Designing a minibinder for a CopG family protein

A lone tyrosine sits on a helix of the target, a ribbon-helix-helix protein of the CopG family from Streptomycetaceae. It shares the binding site with a beta strand, hydrophobic helix faces, several aspartates and a leucine-rich tail. All structures and changes in binding described here are computed, and none has been measured.

Target sequence: MTQHAEPTGAQGETGVKDFTRLSVNINDDTAEALKRLKSAKGISITEAVRRAVALYDLVDRETGDTGKLQIVDDGNVREILLLG

Starting binder, 71 residues: NPPPPGTIRLEIEFSDDEIDEIGGRVSDRTAERLARWVARNAASKKVPGLILFHATVTVQLKEAYLRRKAQ

Structure prediction before any mutation:
């Protein structure tokens, strides 16, 4: 943003790096899932990302180099490979 | 530059505080593992798109955090 008095946040270089914009290509199913998360549960994309980062951090700490993330359902085990 | 067929480009803004909070929580080890996982799975139809989305954004947030700290 240059010298612009828009109602959005300032982008004068004096307000240096107030925001970072990330760009991600997603499929339609993912876009709809994000919209449902917002409309049904009031969870913003930022909050969804915050929770996902916390989960990845937890999984990384708990599995280390050799541990595994698994879903156990009635004795059936499925291994989830999120970090490989 | 249009996104690939069947996809849309999503732009997400994060404040400097959010970059520090969220990106700073990502360890170097986690980011490296996620980046490799994303590279292997970016074109896969076997991976749930929401998981790929979160992994991709997590890697980008870590990178943004590191760029902020390098300034």
């Amino acid at each position: 943003m240059t010298q612009h008095a828009e109602p959005t946040g300032a982008q004068g270089e004096t307000g240096v790096k107030d925001f970072t914009r990330l760009s991600v290509n997603i499929n339609d199913d993912t876009a709809e899932a994000l919209k449902r998360l917002k409309s049904a549960k009031g969870i913003s994309i930022t909050e969804a990302v915050r929770r996902a980062v916390a989960l990845y951090d937890l999984v990384d700490r708990e599995t280390g180099d050799t541990g595994k993330l698994q879903i156990v359902d009635d004795g059936n085990v499925r291994e989830i490979l999120l970090l490989g | 530059n249009p996104p690939p067929p069947g996809t849309i480009r999503l732009e997400i803004e994060f404040s400097d505080d959010e970059i520090d909070e969220i990106g700073g929580r990502v360890s170097d080890r986690t980011a490296e593992r996620l980046a490799r996982w994303v590279a292997r799975n970016a074109a896969s139809k076997k991976v749930p798109g929401l998981i790929l989305f979160h992994a991709t954004v997590t890697v980008q947030l870590k990178e943004a955090y590191l760029r902020r700290k390098a300034q």

The starting binder pairs its strand with target residues 20 to 26 and lays three helices against the neighboring surface. Each variant is compared with the reference, meaning the best design so far. Residues belong to the binder unless marked as the target's.

Is the interaction with the target likely to be reinforced by L10F+Q60M?

Prediction: Yes, likely reinforced, and both replacements carry forward. On the strand, F10 keeps the backbone hydrogen bond to target V24 and the packing against target I26 and I45, and also reaches target L34. In the third helix, M60 meets target L22 as glutamine did, but with a less polar side chain. Either could improve hydrophobic packing.

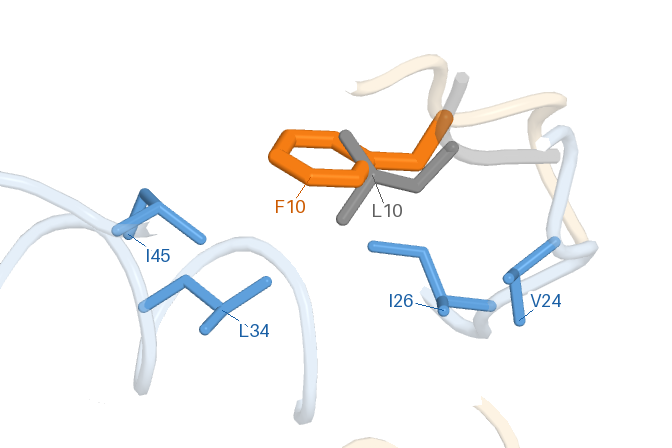
L10F beside target V24, I26, L34 and I45, with the old side chain gray, the new one orange and target residues blue. The close-ups each come from a single predicted structure, whose polar contacts are dashed; some don't hold up in repeat predictions, and the text doesn't count them.

Is the E18W+I19L+R25K+L34M variant a stronger binder than the reference?

Prediction: No, far weaker. In the reference, E18 is peripheral, I19 rests on target T20, R25 forms a salt bridge with target D57, and L34 lies against target Y56 and L83. The variant cannot be placed reliably on the target, so the cause remains open.

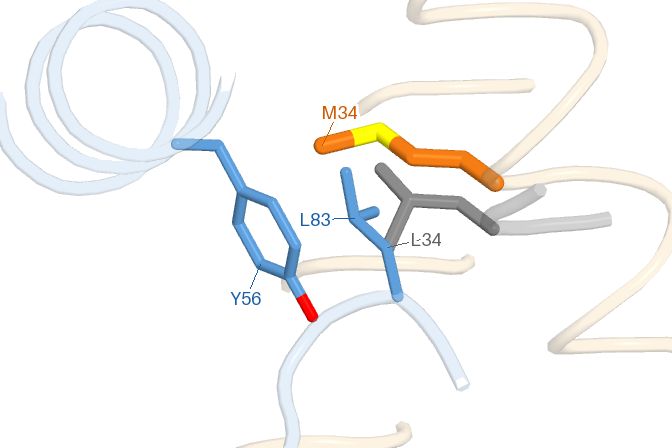
L34M near target Y56 and L83.

A colleague thinks I12V+T30V binds more poorly than the reference. Is that so?

Prediction: No, it is expected to bind more strongly, and it becomes the reference. V12 preserves strand pairing with target L22 and gains contact with target I45. In the second helix, V30 packs against target D60, to which threonine made a hydrogen bond. A better fit is plausible, though neither valine can be credited alone.

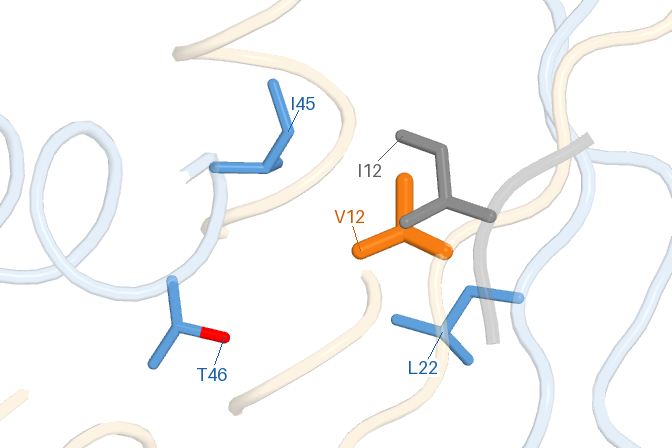
I12V with target L22, I45 and T46.

Does I8K+E13N hurt or help binding?

Prediction: Neither, so the reference stays. K8 retains the backbone bond to target I26 but leaves target A31, while N13 gives up the salt bridge to target R21. Neither side-chain contact appears essential.

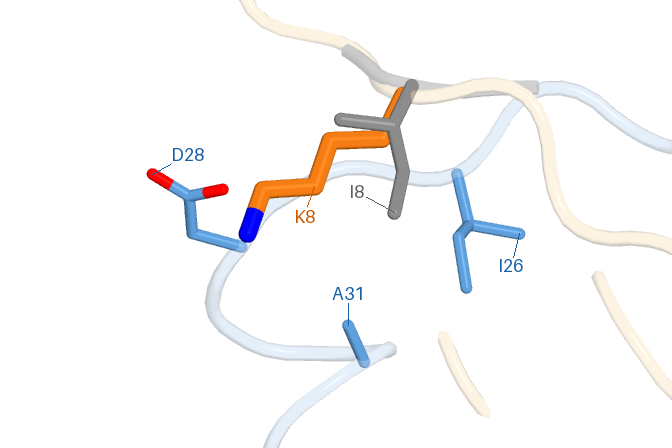
I8K near target I26, D28 and A31.

Is H54L likely to reinforce the interaction?

Prediction: Yes, likely reinforced, and L54 joins the reference. From the third helix, leucine touches the same target residues as histidine: A48, V49 and A52. All are nonpolar, so the patch probably prefers an aliphatic side chain to a polar ring. Elsewhere, R40 gains a hydrogen bond to the backbone of target G84.

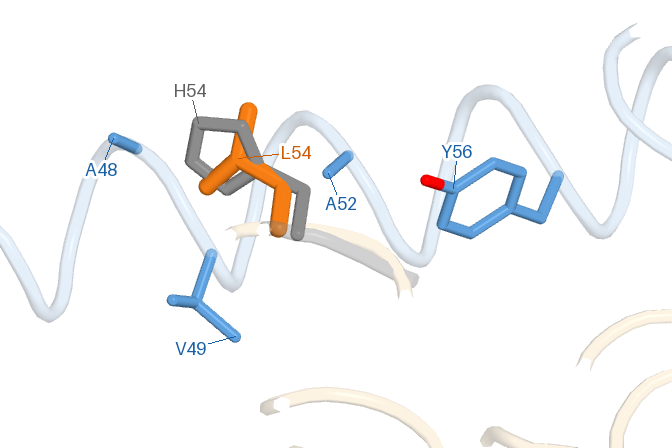
H54L facing target A48, V49, A52 and Y56.

Is the R9V+R40T variant a stronger binder than the reference?

Prediction: No, about equivalent, and it is set aside. V9 only grazes target S23, where arginine packed, and T40 drops the bond to target G84. Both arginines seem dispensable.

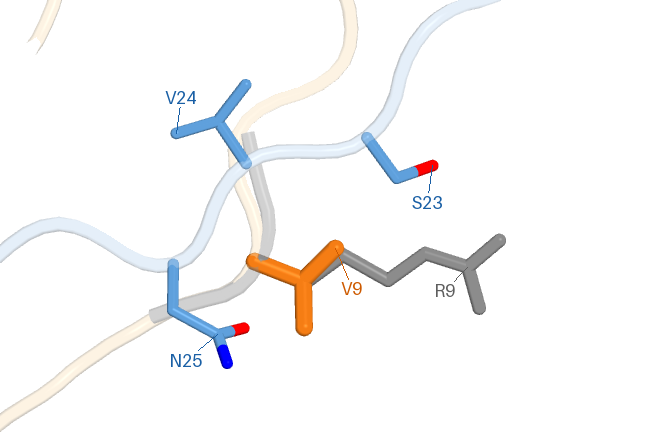
R9V across from target S23, V24 and N25.

Is it true, as a colleague suggests, that V26L+R40A+I51L+A64P binds more poorly than the reference?

Prediction: No, modelled binding is stronger, and all four replacements carry forward. In the third helix, L51 and P64 turn marginal contacts into packing against target L82 and T20, respectively. Meanwhile, loop residue L26 eases away from target V53 and A40 loses the bond to target G84. The new packing may outweigh these losses, but individual contributions are unresolved.

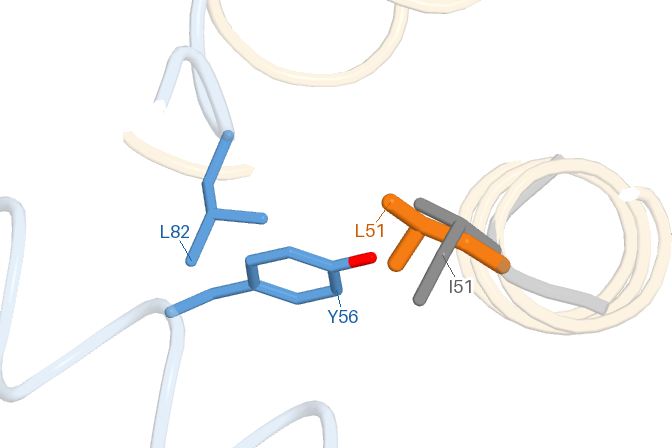
I51L near target Y56 and L82.

Does R33M+F53W hurt or help binding?

Prediction: It hurts greatly. In the second helix, R33 forms a salt bridge with target D60 and hydrogen bonds with target G84, whereas M33 keeps only the contact with target L83. W53 occupies much the same hydrophobic patch as phenylalanine, minus target T30. The lost polar links are the likelier cause, though the larger ring may contribute.

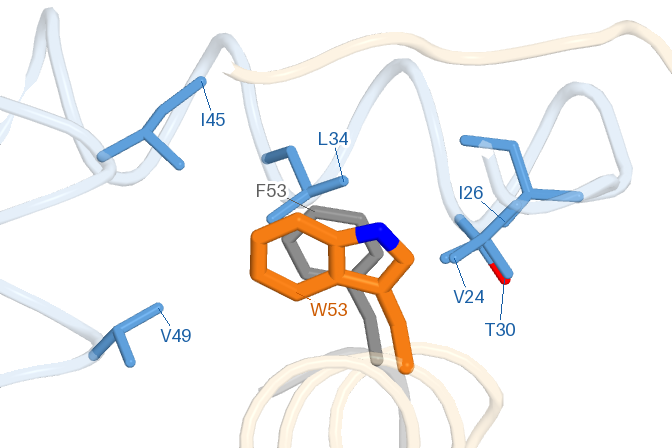
F53W among target V24, I26, T30, L34 and I45.

Is the interaction likely to be reinforced by R29Y?

Prediction: No, likely undermined, and severely. From the second helix, R29 forms salt bridges with target D60 and D65 and a hydrogen bond to the backbone of target G64. Tyrosine finds no lasting contact. This single replacement suggests that the acidic patch needs a long, positively charged partner.

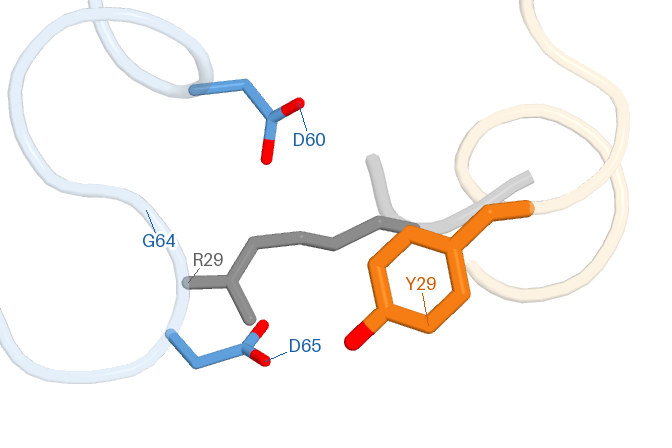
R29Y with target D60, G64 and D65.

Is the R25F+V30I+V57L+T58S variant a stronger binder than the reference?

Prediction: No, far weaker. In the reference, V30 lies against target Y56 and D60, R25 sits near the like charge of target R50, and V57 and T58 make only light contact. No dependable binding arrangement emerges for the variant, so contacts cannot explain the drop.

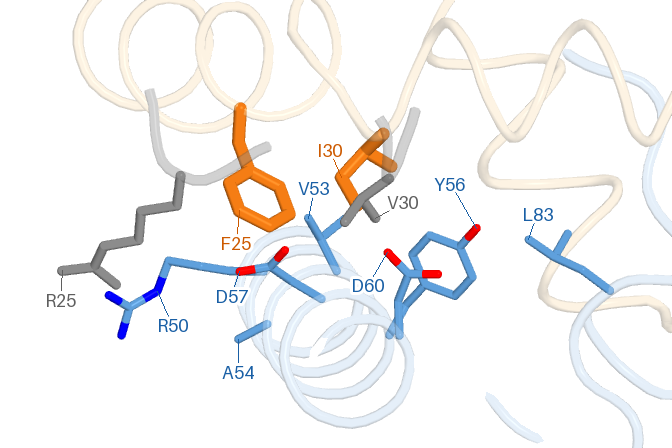
V30I and R25F near target R50, V53, Y56, D57 and D60.

A colleague expects E13R+T56V to bind more poorly than the reference. Does that hold?

Prediction: Yes, far more poorly. R13 still lies against target R21, but a salt bridge becomes a meeting of positive charges. V56 adds packing against target V24. Since neutral asparagine is tolerated at position 13 in I8K+E13N, repulsion is a better explanation than the missing bridge, although V56 cannot be cleared.

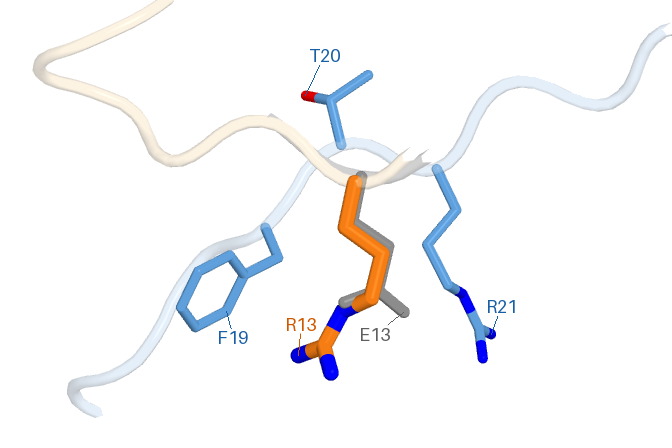
E13R beside target F19, T20 and R21.

Does R9K+E11D+F14P+R33Q hurt or help binding?

Prediction: It hurts greatly. Proline has no backbone NH, and P14 loses the strand's hydrogen bond to target T20 along with phenylalanine's packing against target L22 and T46. D11 loses the salt bridge to target R21, and Q33 the links to target D60 and G84, while K9 still meets target S23. The damage may come from both strand and helix.

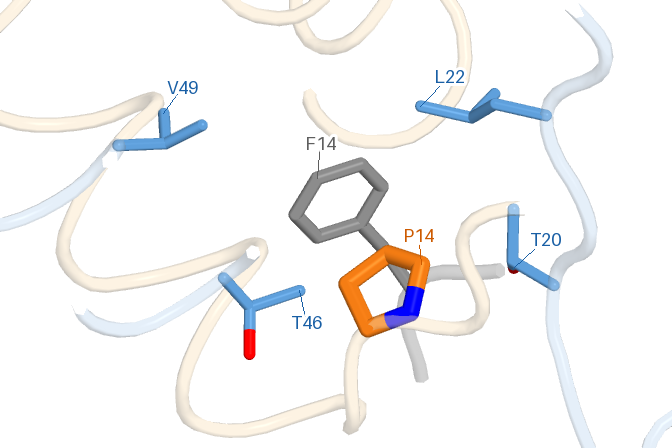
F14P with target T20, L22, T46 and V49.

Is F14N+D16Q+I19S+W37Y likely to reinforce the interaction?

Prediction: No, likely much undermined. In the reference, F14 and D16 make backbone bonds to target T20 and D18, I19 touches target T20, and W37 holds the target's tail. The variant's position is too uncertain to interpret, though losing hydrophobic side chains at 14 and 19 may matter.

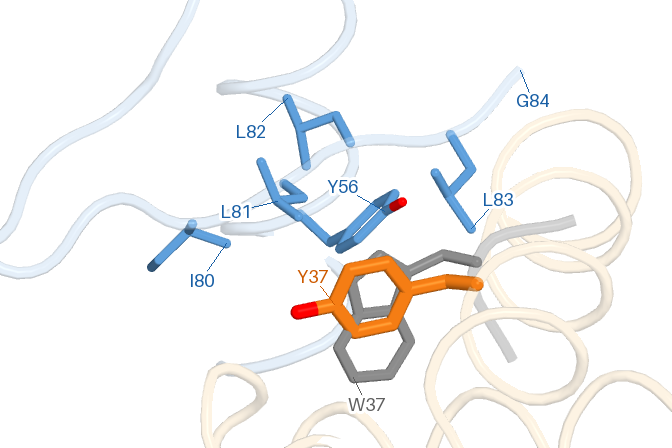
W37Y near target Y56 and the target's tail from I80 to G84.

Is the F10S+V12F+D17N+L50Q variant a stronger binder than the reference?

Prediction: No, far weaker. Strand pairing survives, but S10 cannot reach target L34 or I45, and Q50 also loses target L34. F12 shifts its packing from target L22 to target V24, and position 17 stays off the interface. Backbone bonds apparently need hydrophobic packing around them.

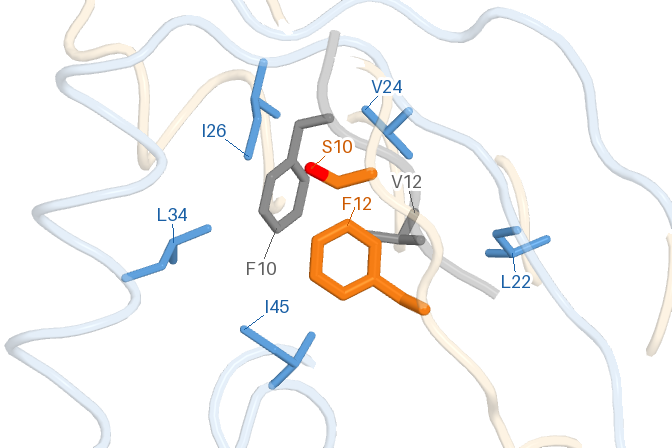
F10S and V12F among target L22, V24, I26, L34 and I45.

Does F10Y+Q71T bind more poorly than the reference, as a colleague believes?

Prediction: No, computed binding is comparable, and the reference stays. Y10 keeps the backbone bond and the contacts with target I26 and L34, though it loses target I45. Position 71 has no stable contact before or after. Either aromatic ring seems acceptable at position 10.

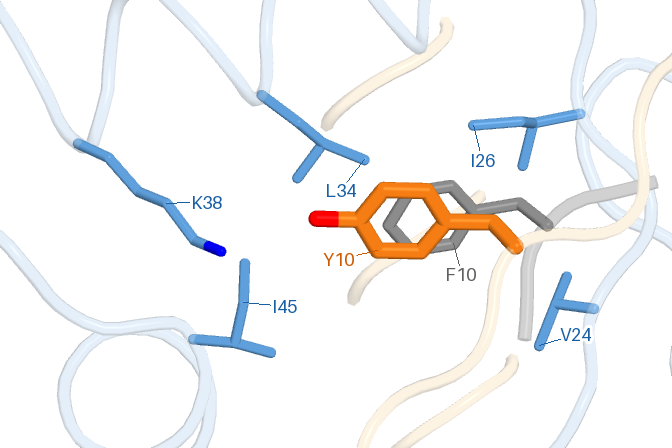
F10Y with target V24, I26, L34, K38 and I45.

Does G6S+W37I+L51M+Q71Y hurt or help binding?

Prediction: It hurts greatly. W37 hydrogen-bonds to the backbone of target L81 and packs against target L82 and L83. Isoleucine lacks the ring NH and touches only target L83 and G84. M51 also leaves target L82, moving to target Y56, while positions 6 and 71 make little or no contact. A looser hold on the tail is a plausible cause.

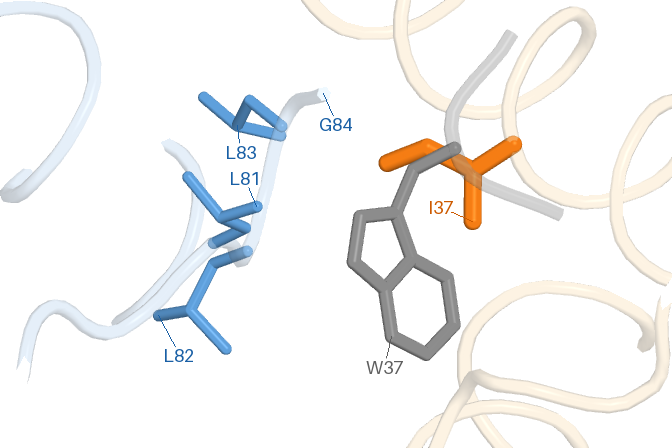
W37I beside target L81, L82, L83 and G84.

Is the interaction likely to be reinforced by P3S+V30Y+W37F+L54W?

Prediction: No, likely undermined by a wide margin. Y30 adds a hydrogen bond to target D60, and W54 leaves target A48 for a broader patch including target V49, Y56 and L83. However, F37 loses target L81 and L82, and R29 loses its bond to target G64. Position 3 is peripheral. The added bulk may displace more useful contacts than it creates.

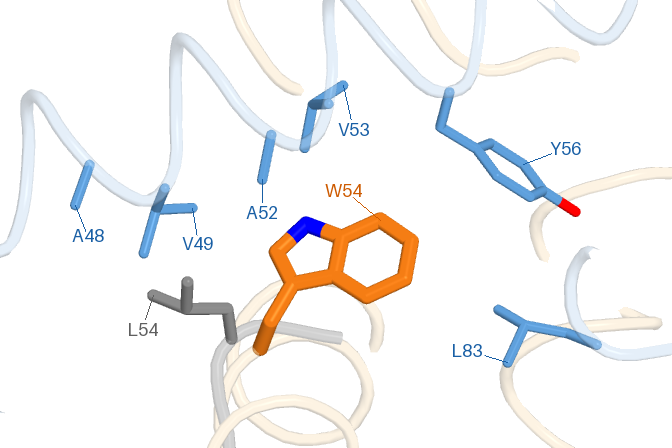
L54W facing target A48, V49, A52, V53, Y56 and L83.

Is the I8Y+L26F variant a stronger binder than the reference?

Prediction: No, far weaker. Y8 keeps its contacts with target I26 and adds target A31, while F26 presses against target V53, which leucine only brushes. These local gains do not explain the result. R29 loses its packing against target D60 and its bond to target G64, so the rings may disturb the fit elsewhere.

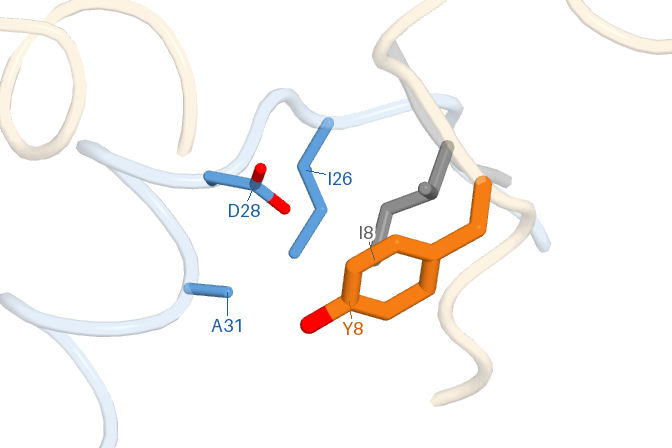
I8Y near target I26, D28 and A31.

A colleague suspects that V12P+D16P+D17L+L51V binds more poorly than the reference. Is that so?

Prediction: Yes, far more poorly. P12 retains a backbone bond to target L22 but loses target I45, P16 loses the backbone bond to target D18, and V51 falls short of target L82. Position 17 remains out of contact. The prolines may strain the strand and the start of the first helix, with the lost tail contact adding to the cost.

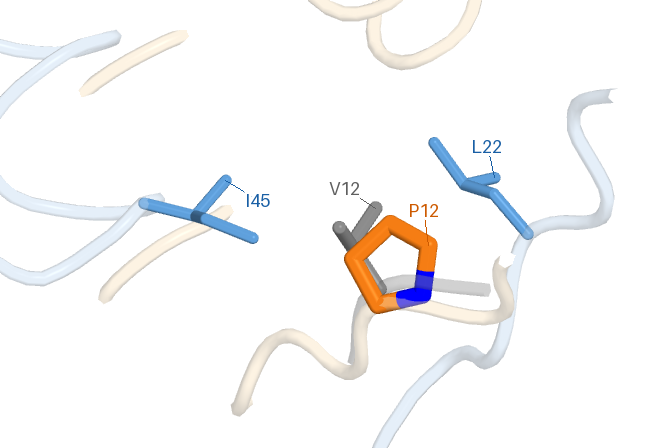
V12P with target L22 and I45.

The best design overall carries L10F+I12V+V26L+T30V+R40A+I51L+H54L+Q60M+A64P. It is predicted to bind far better than the starting binder, and its interface is modelled with confidence.

Final binder: NPPPPGTIRFEVEFSDDEIDEIGGRLSDRVAERLARWVAANAASKKVPGLLLFLATVTVMLKEPYLRRKAQ

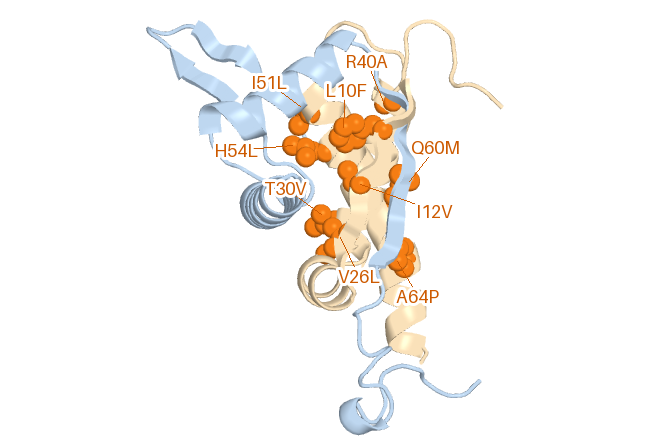
The final complex, with the target pale blue, the binder pale orange and side chains that differ from the start as orange spheres.

The predictions favor a binder whose backbone, from positions 8 to 16, pairs with target residues 18 to 26. Along that stretch they favor an aromatic ring at 10, a compact valine at 12 and phenylalanine at 14, with glutamates at 11 and 13 facing target R21, although a neutral residue at 13 is tolerated. In the third helix, leucine at 54 has the most direct support, while L50, F53 and M60 cover further hydrophobic surface.

At the target's acidic patch and tail, the predictions favor arginine at 29 and, on evidence from combined replacements, arginine at 33, tryptophan at 37 and leucine at 51. Positions 9 and 40 look permissive. Combined replacements also argue against proline in the pairing strand, positive charge at 13, small polar residues at 10, and bulky rings that gain local contacts while disturbing those of R29.